The target is a MoaB/Mog domain-containing protein from an Oscillospiraceae bacterium.

Target sequence: MNKMKCDLIFYLARRTSYCEKALKKQLEELSLGLNQVTASTTPVMLGEKLIESLNRCNLVFIIGGLGFTGKNGLSDVLSMALSATKVTSSDIRKLKNNVGKQYGYLIRCGKQMIVALPDKPEELSEMFSPALVKCIKDTYSIQ

Starting minibinder: MTEKEKLKIYEKSLDKIESSPIKESKSIRIQIAVLFAGGSKKTKKKYKELAKKAKSAKELLKLLKEFVKEEKKKV

Backbone model:
Amino acid sequence: MNKMKCDLIFYLARRTSYCEKALKKQLEELSLGLNQVTASTTPVMLGEKLIESLNRCNLVFIIGGLGFTGKNGLSDVLSMALSATKVTSSDIRKLKNNVGKQYGYLIRCGKQMIVALPDKPEELSEMFSPALVKCIKDTYSIQ
Amino acid sequence: MTEKEKLKIYEKSLDKIESSPIKESKSIRIQIAVLFAGGSKKTKKKYKELAKKAKSAKELLKLLKEFVKEEKKKV
């Protein structure tokens, strides 16, 4: 099958095996394939992996780091990065989490998309709302 | 992660961004801004404010080059 491929970056993540399985299930329903899976524990390495992933794929998932309250948490890194660009106002959307406390993030950059999700499989799966699914399908012309 | 290891990542990332076939995109802007998040608290604050004023990915790339030079001084 000639599926579009996307990358996954784990950032300060736990339950990675379970999260990867949960994501793969959602991707199958979207007719998307998983390409490379990488990991990072620092903002510098996250930047490196993100650059590499966006050079190979238009769609990149970042799982983990959202529950950190201190420095270098994903919310802090993304907030810092988004406030430093014109992307922060109209091209970012918080993803509602009806199961847990952490919001996800949907960042759109033309044909490129970054989706930030919690590292808990049930929360991750629930956050693939009809709205998010439609957004991905429309962006990439998936039936 | 040592400052030397961080510098290697910054230099590699700069090369990848410079060689990218997509030179003007919001994605390139985000990629550069995430790299700034790896700096010290003072450096992050400085480049966050400078990045807000940049009007293009080319200007942000110039800022990244300056950022890397500053990080190199720490090695």
């Amino acid at each position: 099958m000639n599926k579009m491929k996307c990358d996954l970056i784990f950032y300060l993540a736990r339950r990675t095996s379970y999260c990867e399985k949960a994501l793969k299930k959602q991707l199958e329903e979207l007719s998307l394939g998983l390409n490379q899976v990488t990991a990072s524990t620092t903002p510098v390495m996250l930047g490196e992996k993100l650059i590499e992933s966006l050079n190979r794929c238009n769609l990149v998932f970042i799982i983990g780091g959202l529950g950190f309250t201190g420095k270098n948490g994903l919310s802090d890194v993304l907030s810092m990065a988004l406030s430093a660009t014109k992307v922060t106002s109209s091209d970012i959307r918080k993803l509602k989490n009806n199961v847990g406390k952490q919001y996800g993030y949907l960042i759109r950059c033309g044909k490129q998309m970054i989706v930030a999700l919690p590292d808990k499989p049930e929360e991750l799966s629930e956050m693939f709302s009809p709205a998010l699914v439609k957004c991905i399908k429309d962006t990439y012309s998936i039936q | 992660m040592t400052e030397k290891e961080k510098l290697k990542i910054y230099e590699k990332s700069l090369d990848k961004i410079e060689s990218s076939p997509i030179k003007e995109s919001k994605s390139i802007r985000i990629q550069i801004a995430v790299l700034f998040a790896g700096g010290s608290k003072k450096t992050k604050k400085k480049y966050k404010e400078l990045a807000k004023k940049a009007k293009s990915a080319k200007e942000l790339l110039k800022l990244l080059k300056e950022f890397v030079k500053e990080e190199k001084k720490k090695v």

Every structure here is a computed model, and every verdict on binding is a prediction rather than a measurement.

What happens when the starting design takes K16E+R29W? Predicted affinity falls sharply. The binder's Lys16 originally lies against the target's Ile51 and Glu52, and its Arg29 against the target's Thr85. The variant has no reliable placement, so its contacts cannot be read. A glutamate may be repelled by Glu52, or a tryptophan may be too bulky.

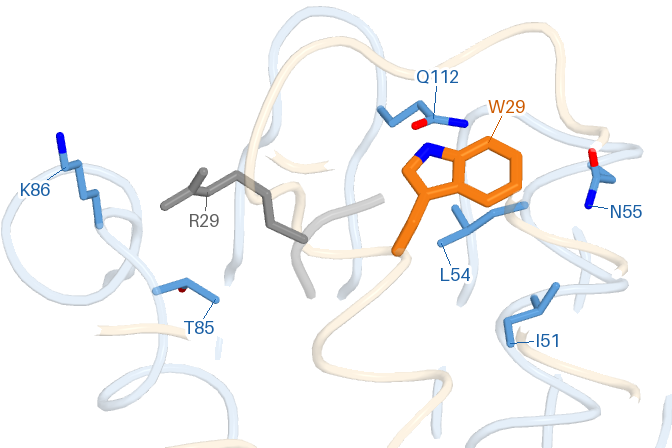
R29W, with the variant laid onto the earlier pose near the target's Thr85 and Lys86, showing the old side chain in gray, the new one in orange and target residues in blue. Throughout, dashed lines are the polar contacts of just the one model drawn; the text goes by what most predictions agree on, which may be fewer bonds.

How does the same design respond to M1R+K6P+K48R? Again, predicted affinity falls a long way, with no trustworthy pose. In the incumbent, the best design so far, Met1 and Lys6 both touch the target's Val44, while Lys48 rests on the target's Met80. Proline could disrupt the binder's first helix, though the other changes may also contribute.

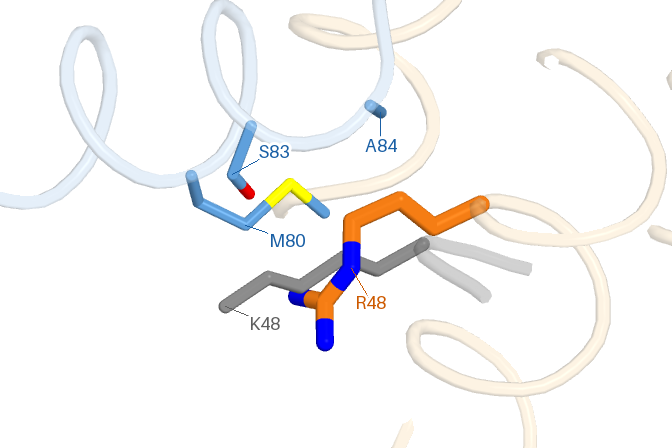
K48R beside the target's Met80, Ser83 and Ala84.

What about I9V+S27E+K48L? The result is a steep fall in predicted affinity. The binder's Val9 and Leu48 keep the old contacts and add the target's Met45 and Ala84, respectively. At binder position 27, serine's hydrogen bond to the target's Gln112 gives way to one from glutamate to the neighboring Lys111 backbone. The pose shifts, however, and the binder's Lys6, Lys16 and Lys26 each lose a contact, which may outweigh the local gains.

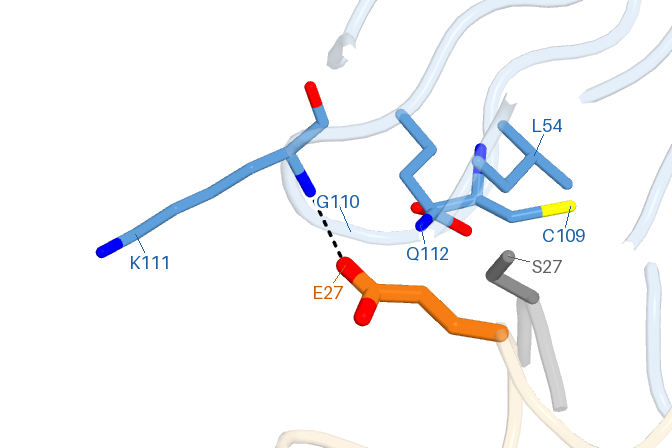
S27E beside the target's Cys109, Lys111 and Gln112.

Where does M1H+I30Y+L35H take the design? Predicted affinity falls heavily. The binder's His1 gives up the target's Val44 and Met45, while Tyr30 presses on the target's Ala81, Ile107 and Cys109, an area isoleucine only grazed. The binder's His35 keeps leucine's contacts with the target's Gly47 and Ile51 and adds a hydrogen bond to the Glu48 backbone. One possible cost is placing a polar ring on a largely nonpolar patch.

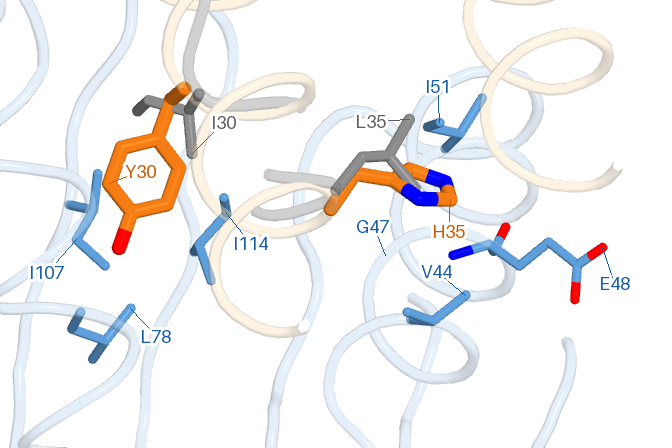
I30Y and L35H among the target's Gly47, Glu48, Ile51 and Ile107.

What follows from R29K+L35N? A large fall in predicted affinity. Neither new side chain holds a stable contact: the binder's Lys29 lets go of the target's Thr85, and its Asn35 leaves Gly47 and Ile51. The pose also moves. Lysine preserves arginine's charge but not its shape, and asparagine is probably a poor substitute for leucine's hydrocarbon surface.

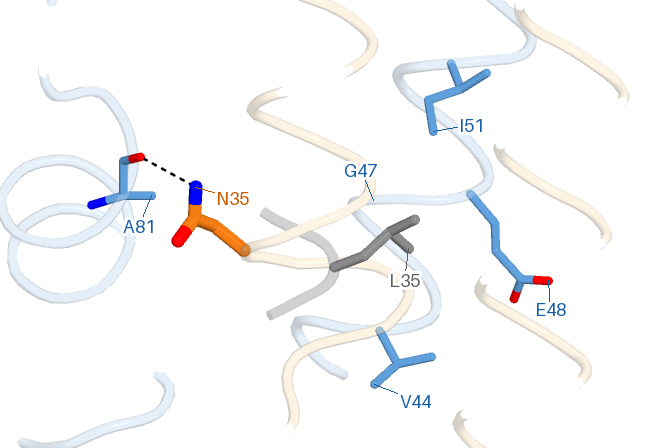
L35N near the target's Val44, Gly47 and Ile51.

How does R29T+Q31Y fare? Predicted affinity falls far below the incumbent's, and the model cannot place the binder with confidence. Both changes lie in the binder's second helix, where Arg29 meets the target's Thr85 and Gln31 meets its Ile51 and Leu54. Threonine may be too short or tyrosine too large, but there are no dependable new contacts to tell us.

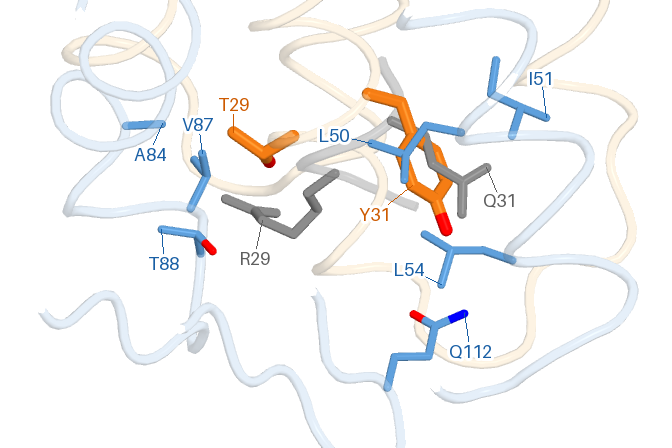
Q31Y and R29T with the target's Ile51, Leu54, Ala84 and Val87.

What does K12R+A33F do? Predicted affinity rises, and this variant becomes the incumbent. The binder's Arg12 keeps lysine's salt bridge to the target's Glu48 but drops the one to Glu52, and the binder's Lys16 now pairs with Glu48 too. In the binder's second helix, Phe33 covers the target's Met80 as well as Ala81, which alanine already touched. Better charge pairing or added nonpolar burial could explain the gain.

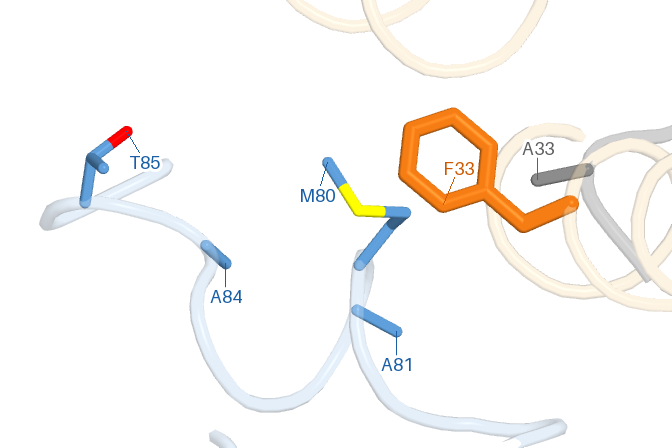
A33F facing the target's Met80, Ala81, Ala84 and Thr85.

What comes of removing two hydroxyl groups with Y10F+Y47F? Predicted affinity holds about level, so neither change is kept. The binder's Phe10 sits on the target's Val44 just as tyrosine did. Its Phe47 reaches the target's Met80, whereas Tyr47 had no lasting contact, but the binder's Lys52 loses Met80. Gains and losses appear to balance.

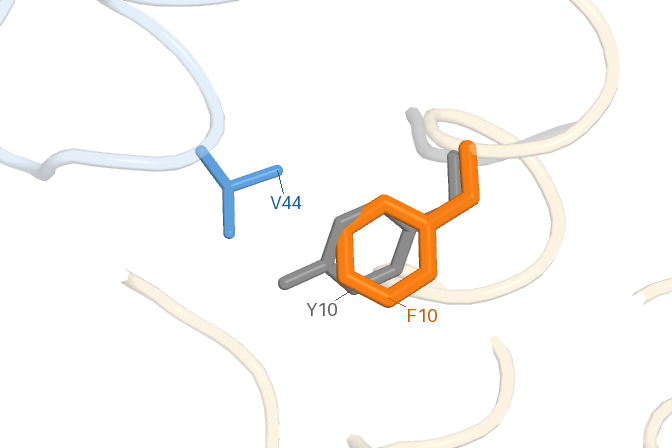
Y10F next to the target's Val44.

And M1G+L35D? Here predicted affinity falls drastically. Glycine has no side chain to replace Met1 on the target's Val44 and Met45. The binder adopts a different pose, with Asp35 against the target's Met80, away from leucine's place on Gly47 and Ile51. That original site lies next to the target's Glu48, so a negative charge there would plausibly be costly both to bury and to accommodate electrostatically.

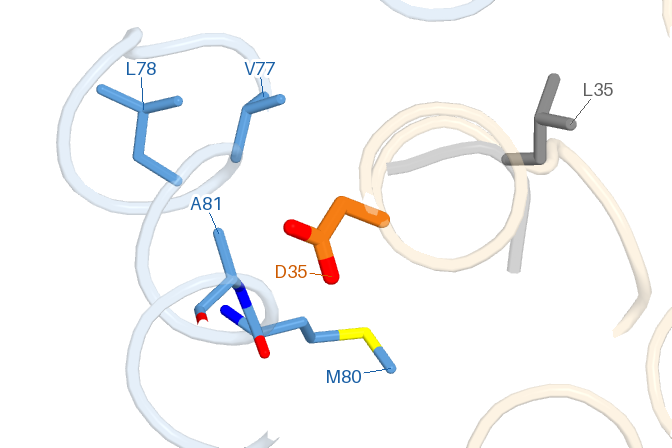
L35D, with the old binder laid onto the new pose, near the target's Val77, Met80 and Ala81.

What is the effect of I22N+F33G+Y47F? Predicted affinity rises, and all three changes carry forward alongside Arg12. In a binder loop, Asn22 trades isoleucine's packing on the target's Leu54 and Asn55 for a hydrogen bond to Gln112. The binder's Gly33 only brushes the target's Met80 and Ala81, while Phe47, from the third helix, covers Met80 and Ala84.

The pose shifts, and the binder's Lys26 gains a salt bridge to the target's Asp91. Since Y47F brought no net gain in its earlier pairing, its ring may fit better once Phe33 is gone, although no variant isolates that effect.

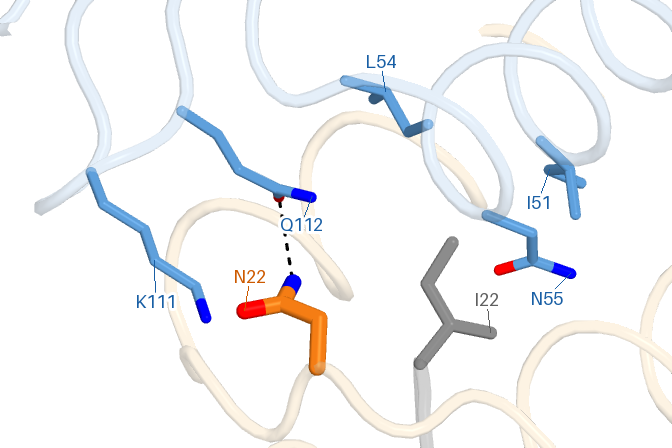
I22N near the target's Leu54, Asn55 and Gln112.

How does this incumbent take Q31Y+G33F+K44V? Predicted affinity falls markedly. The binder's Tyr31 retains the target's Ile51 and Leu54 and hydrogen-bonds to Gln112, its Phe33 spreads from Met80 to Thr85, and its Val44 touches Met80 as lysine did. Yet the binder's Asn22, Ile30 and Lys48 all lose packing. Phe33 was acceptable earlier, so crowding with the binder's Phe47 is one possible cause. Tyr31 is another, having now appeared in two weaker variants.

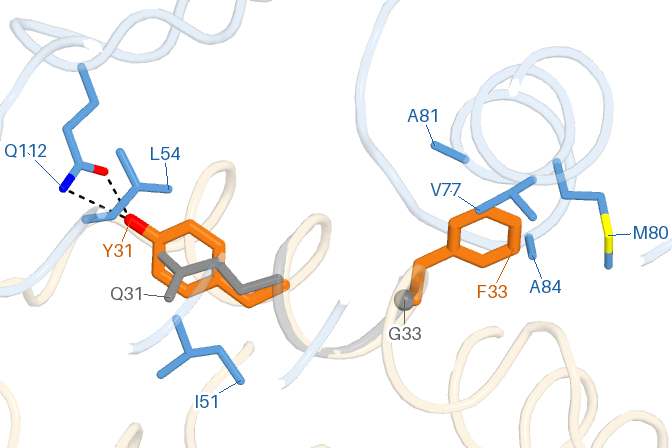
Q31Y and G33F with the target's Ile51, Leu54, Met80, Ala81 and Gln112.

What do we get from I9L+S27N+R29Q? Predicted affinity falls clearly, though less steeply than in the previous variant. Each new residue keeps its predecessor's target partners: Leu9 has Val44, Met45 and Glu48, Asn27 has Cys109 and Gln112, and Gln29 has Thr85, plus a new hydrogen bond to the Lys86 backbone. Elsewhere, the binder's Met1, Ile30 and Val34 lose nonpolar contacts, suggesting that small differences in shape loosen the surrounding fit.

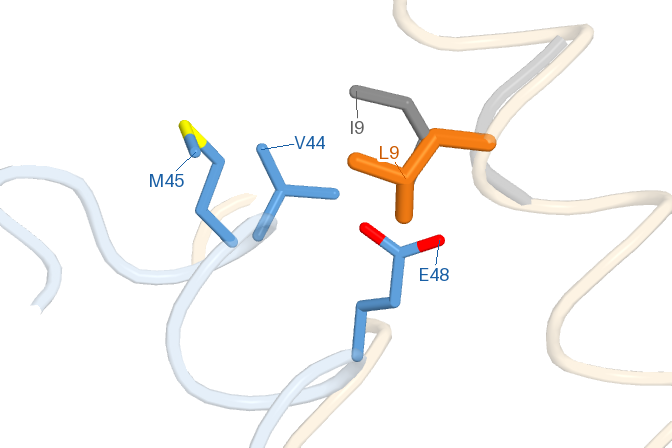
I9L against the target's Val44, Met45 and Glu48.

Where does L35K+A51Y leave us? With a severe fall in predicted affinity. The binder's Lys35 forms a salt bridge with the target's Glu48 and a hydrogen bond to the Val44 backbone, but abandons Ile51. The binder's Tyr51 exchanges alanine's contact with the target's Ala84 for Thr85 and Lys86, and Ile9 loses part of its packing. Even a complementary charge seems not to replace Leu35, though the tyrosine may share responsibility.

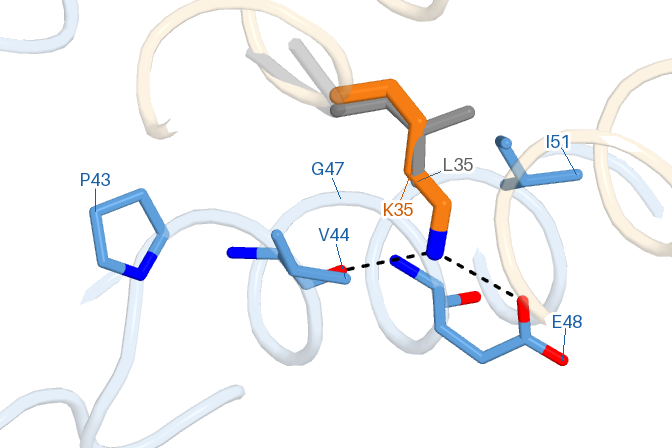
L35K among the target's Val44, Gly47, Glu48 and Ile51.

How do S20T+K26R compare? Predicted affinity is essentially unchanged, and the incumbent stays. The binder's Thr20 preserves serine's hydrogen bond to the target's Asn55, and its Arg26 preserves lysine's salt bridge to the target's Asp91 while losing Val87. The binder's Asn22 also releases Gln112, so that bond appears dispensable in this setting.

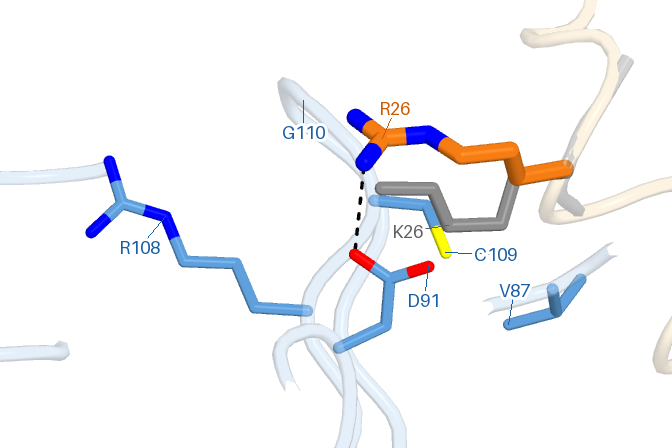
K26R near the target's Val87, Asp91 and Cys109.

What happens with N22K+A51K? There is little movement in predicted affinity, so these changes are not retained either. The binder's Lys22 leaves the target's Gln112 and hydrogen-bonds to Asn58 and the Cys57 backbone. The binder's Lys51 stays on the target's Ala84 and adds a hydrogen bond to the Ser83 backbone. Both positions seem able to accommodate a flexible polar side chain.

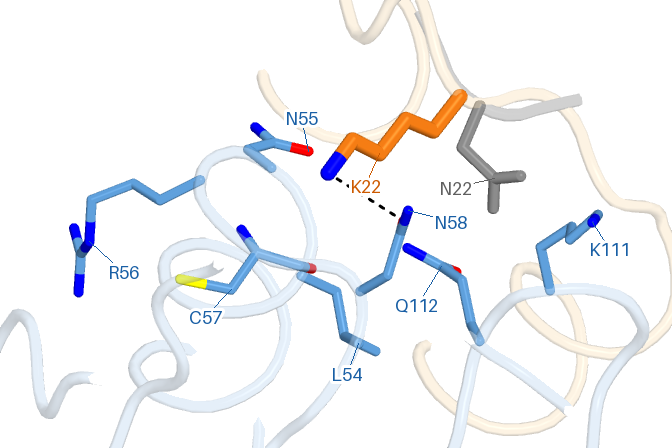
N22K near the target's Cys57, Asn58 and Gln112.

What does I17F+A37I bring? Predicted affinity plainly falls. The binder's Phe17 touches the target's Ile51 as isoleucine did, while its Ile37 contacts the target's Met80 in place of alanine's partner, Val77. The binder's Leu35 loses Ile51, and its Ile9 loses Met45. The added bulk may push neighboring side chains out of position.

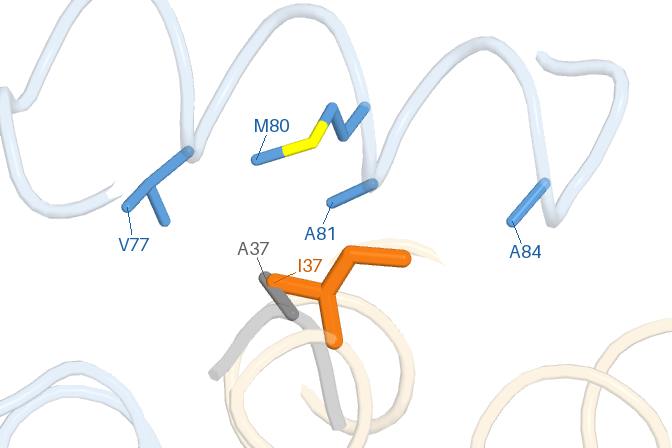
A37I beside the target's Val77, Met80 and Ala81.

The best design overall is therefore the I22N+F33G+Y47F variant, which has a confidently modeled interface and higher predicted affinity than the start. Relative to the starting sequence, it carries K12R+I22N+A33G+Y47F.

Final sequence: MTEKEKLKIYERSLDKIESSPNKESKSIRIQIGVLFAGGSKKTKKKFKELAKKAKSAKELLKLLKEFVKEEKKKV

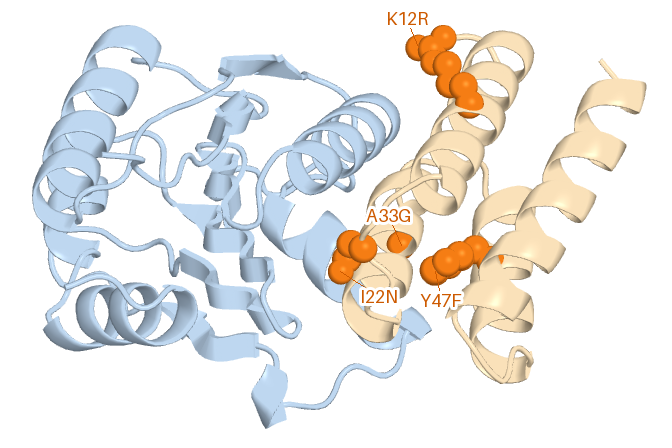
The whole final complex, with the target in pale blue, the binder in pale orange and side chains that differ from the start as orange spheres.

So what does this target want from a binder? The predictions favor closely fitted nonpolar side chains on its helical face. The binder's Met1, Ile9 and Tyr10 gather around the target's Val44, while Ile17, Gln31 and Leu35 cover Ile51, and Val34 and Ala37 meet Val77. Near the target's Met80 and Ala84, the favored arrangement is the binder's Phe47 with glycine at position 33.

Around that core, the predictions favor positive charges at binder positions 12 and 16 for the target's Glu48 and Glu52, and at 26 for its Asp91. Small polar residues at binder positions 20 and 27 suit the target's Asn55 and Gln112, while position 22 accepts asparagine or lysine.

The predictions argue against polar or charged replacements for the binder's Leu35, tyrosine at 31, added bulk at 17 and 37 together, and replacing Met1 or Arg29. Because every change came with others, these are patterns rather than isolated effects. Across them, preserving the existing fit tends to count for more in predicted affinity than adding a hydrogen bond or salt bridge.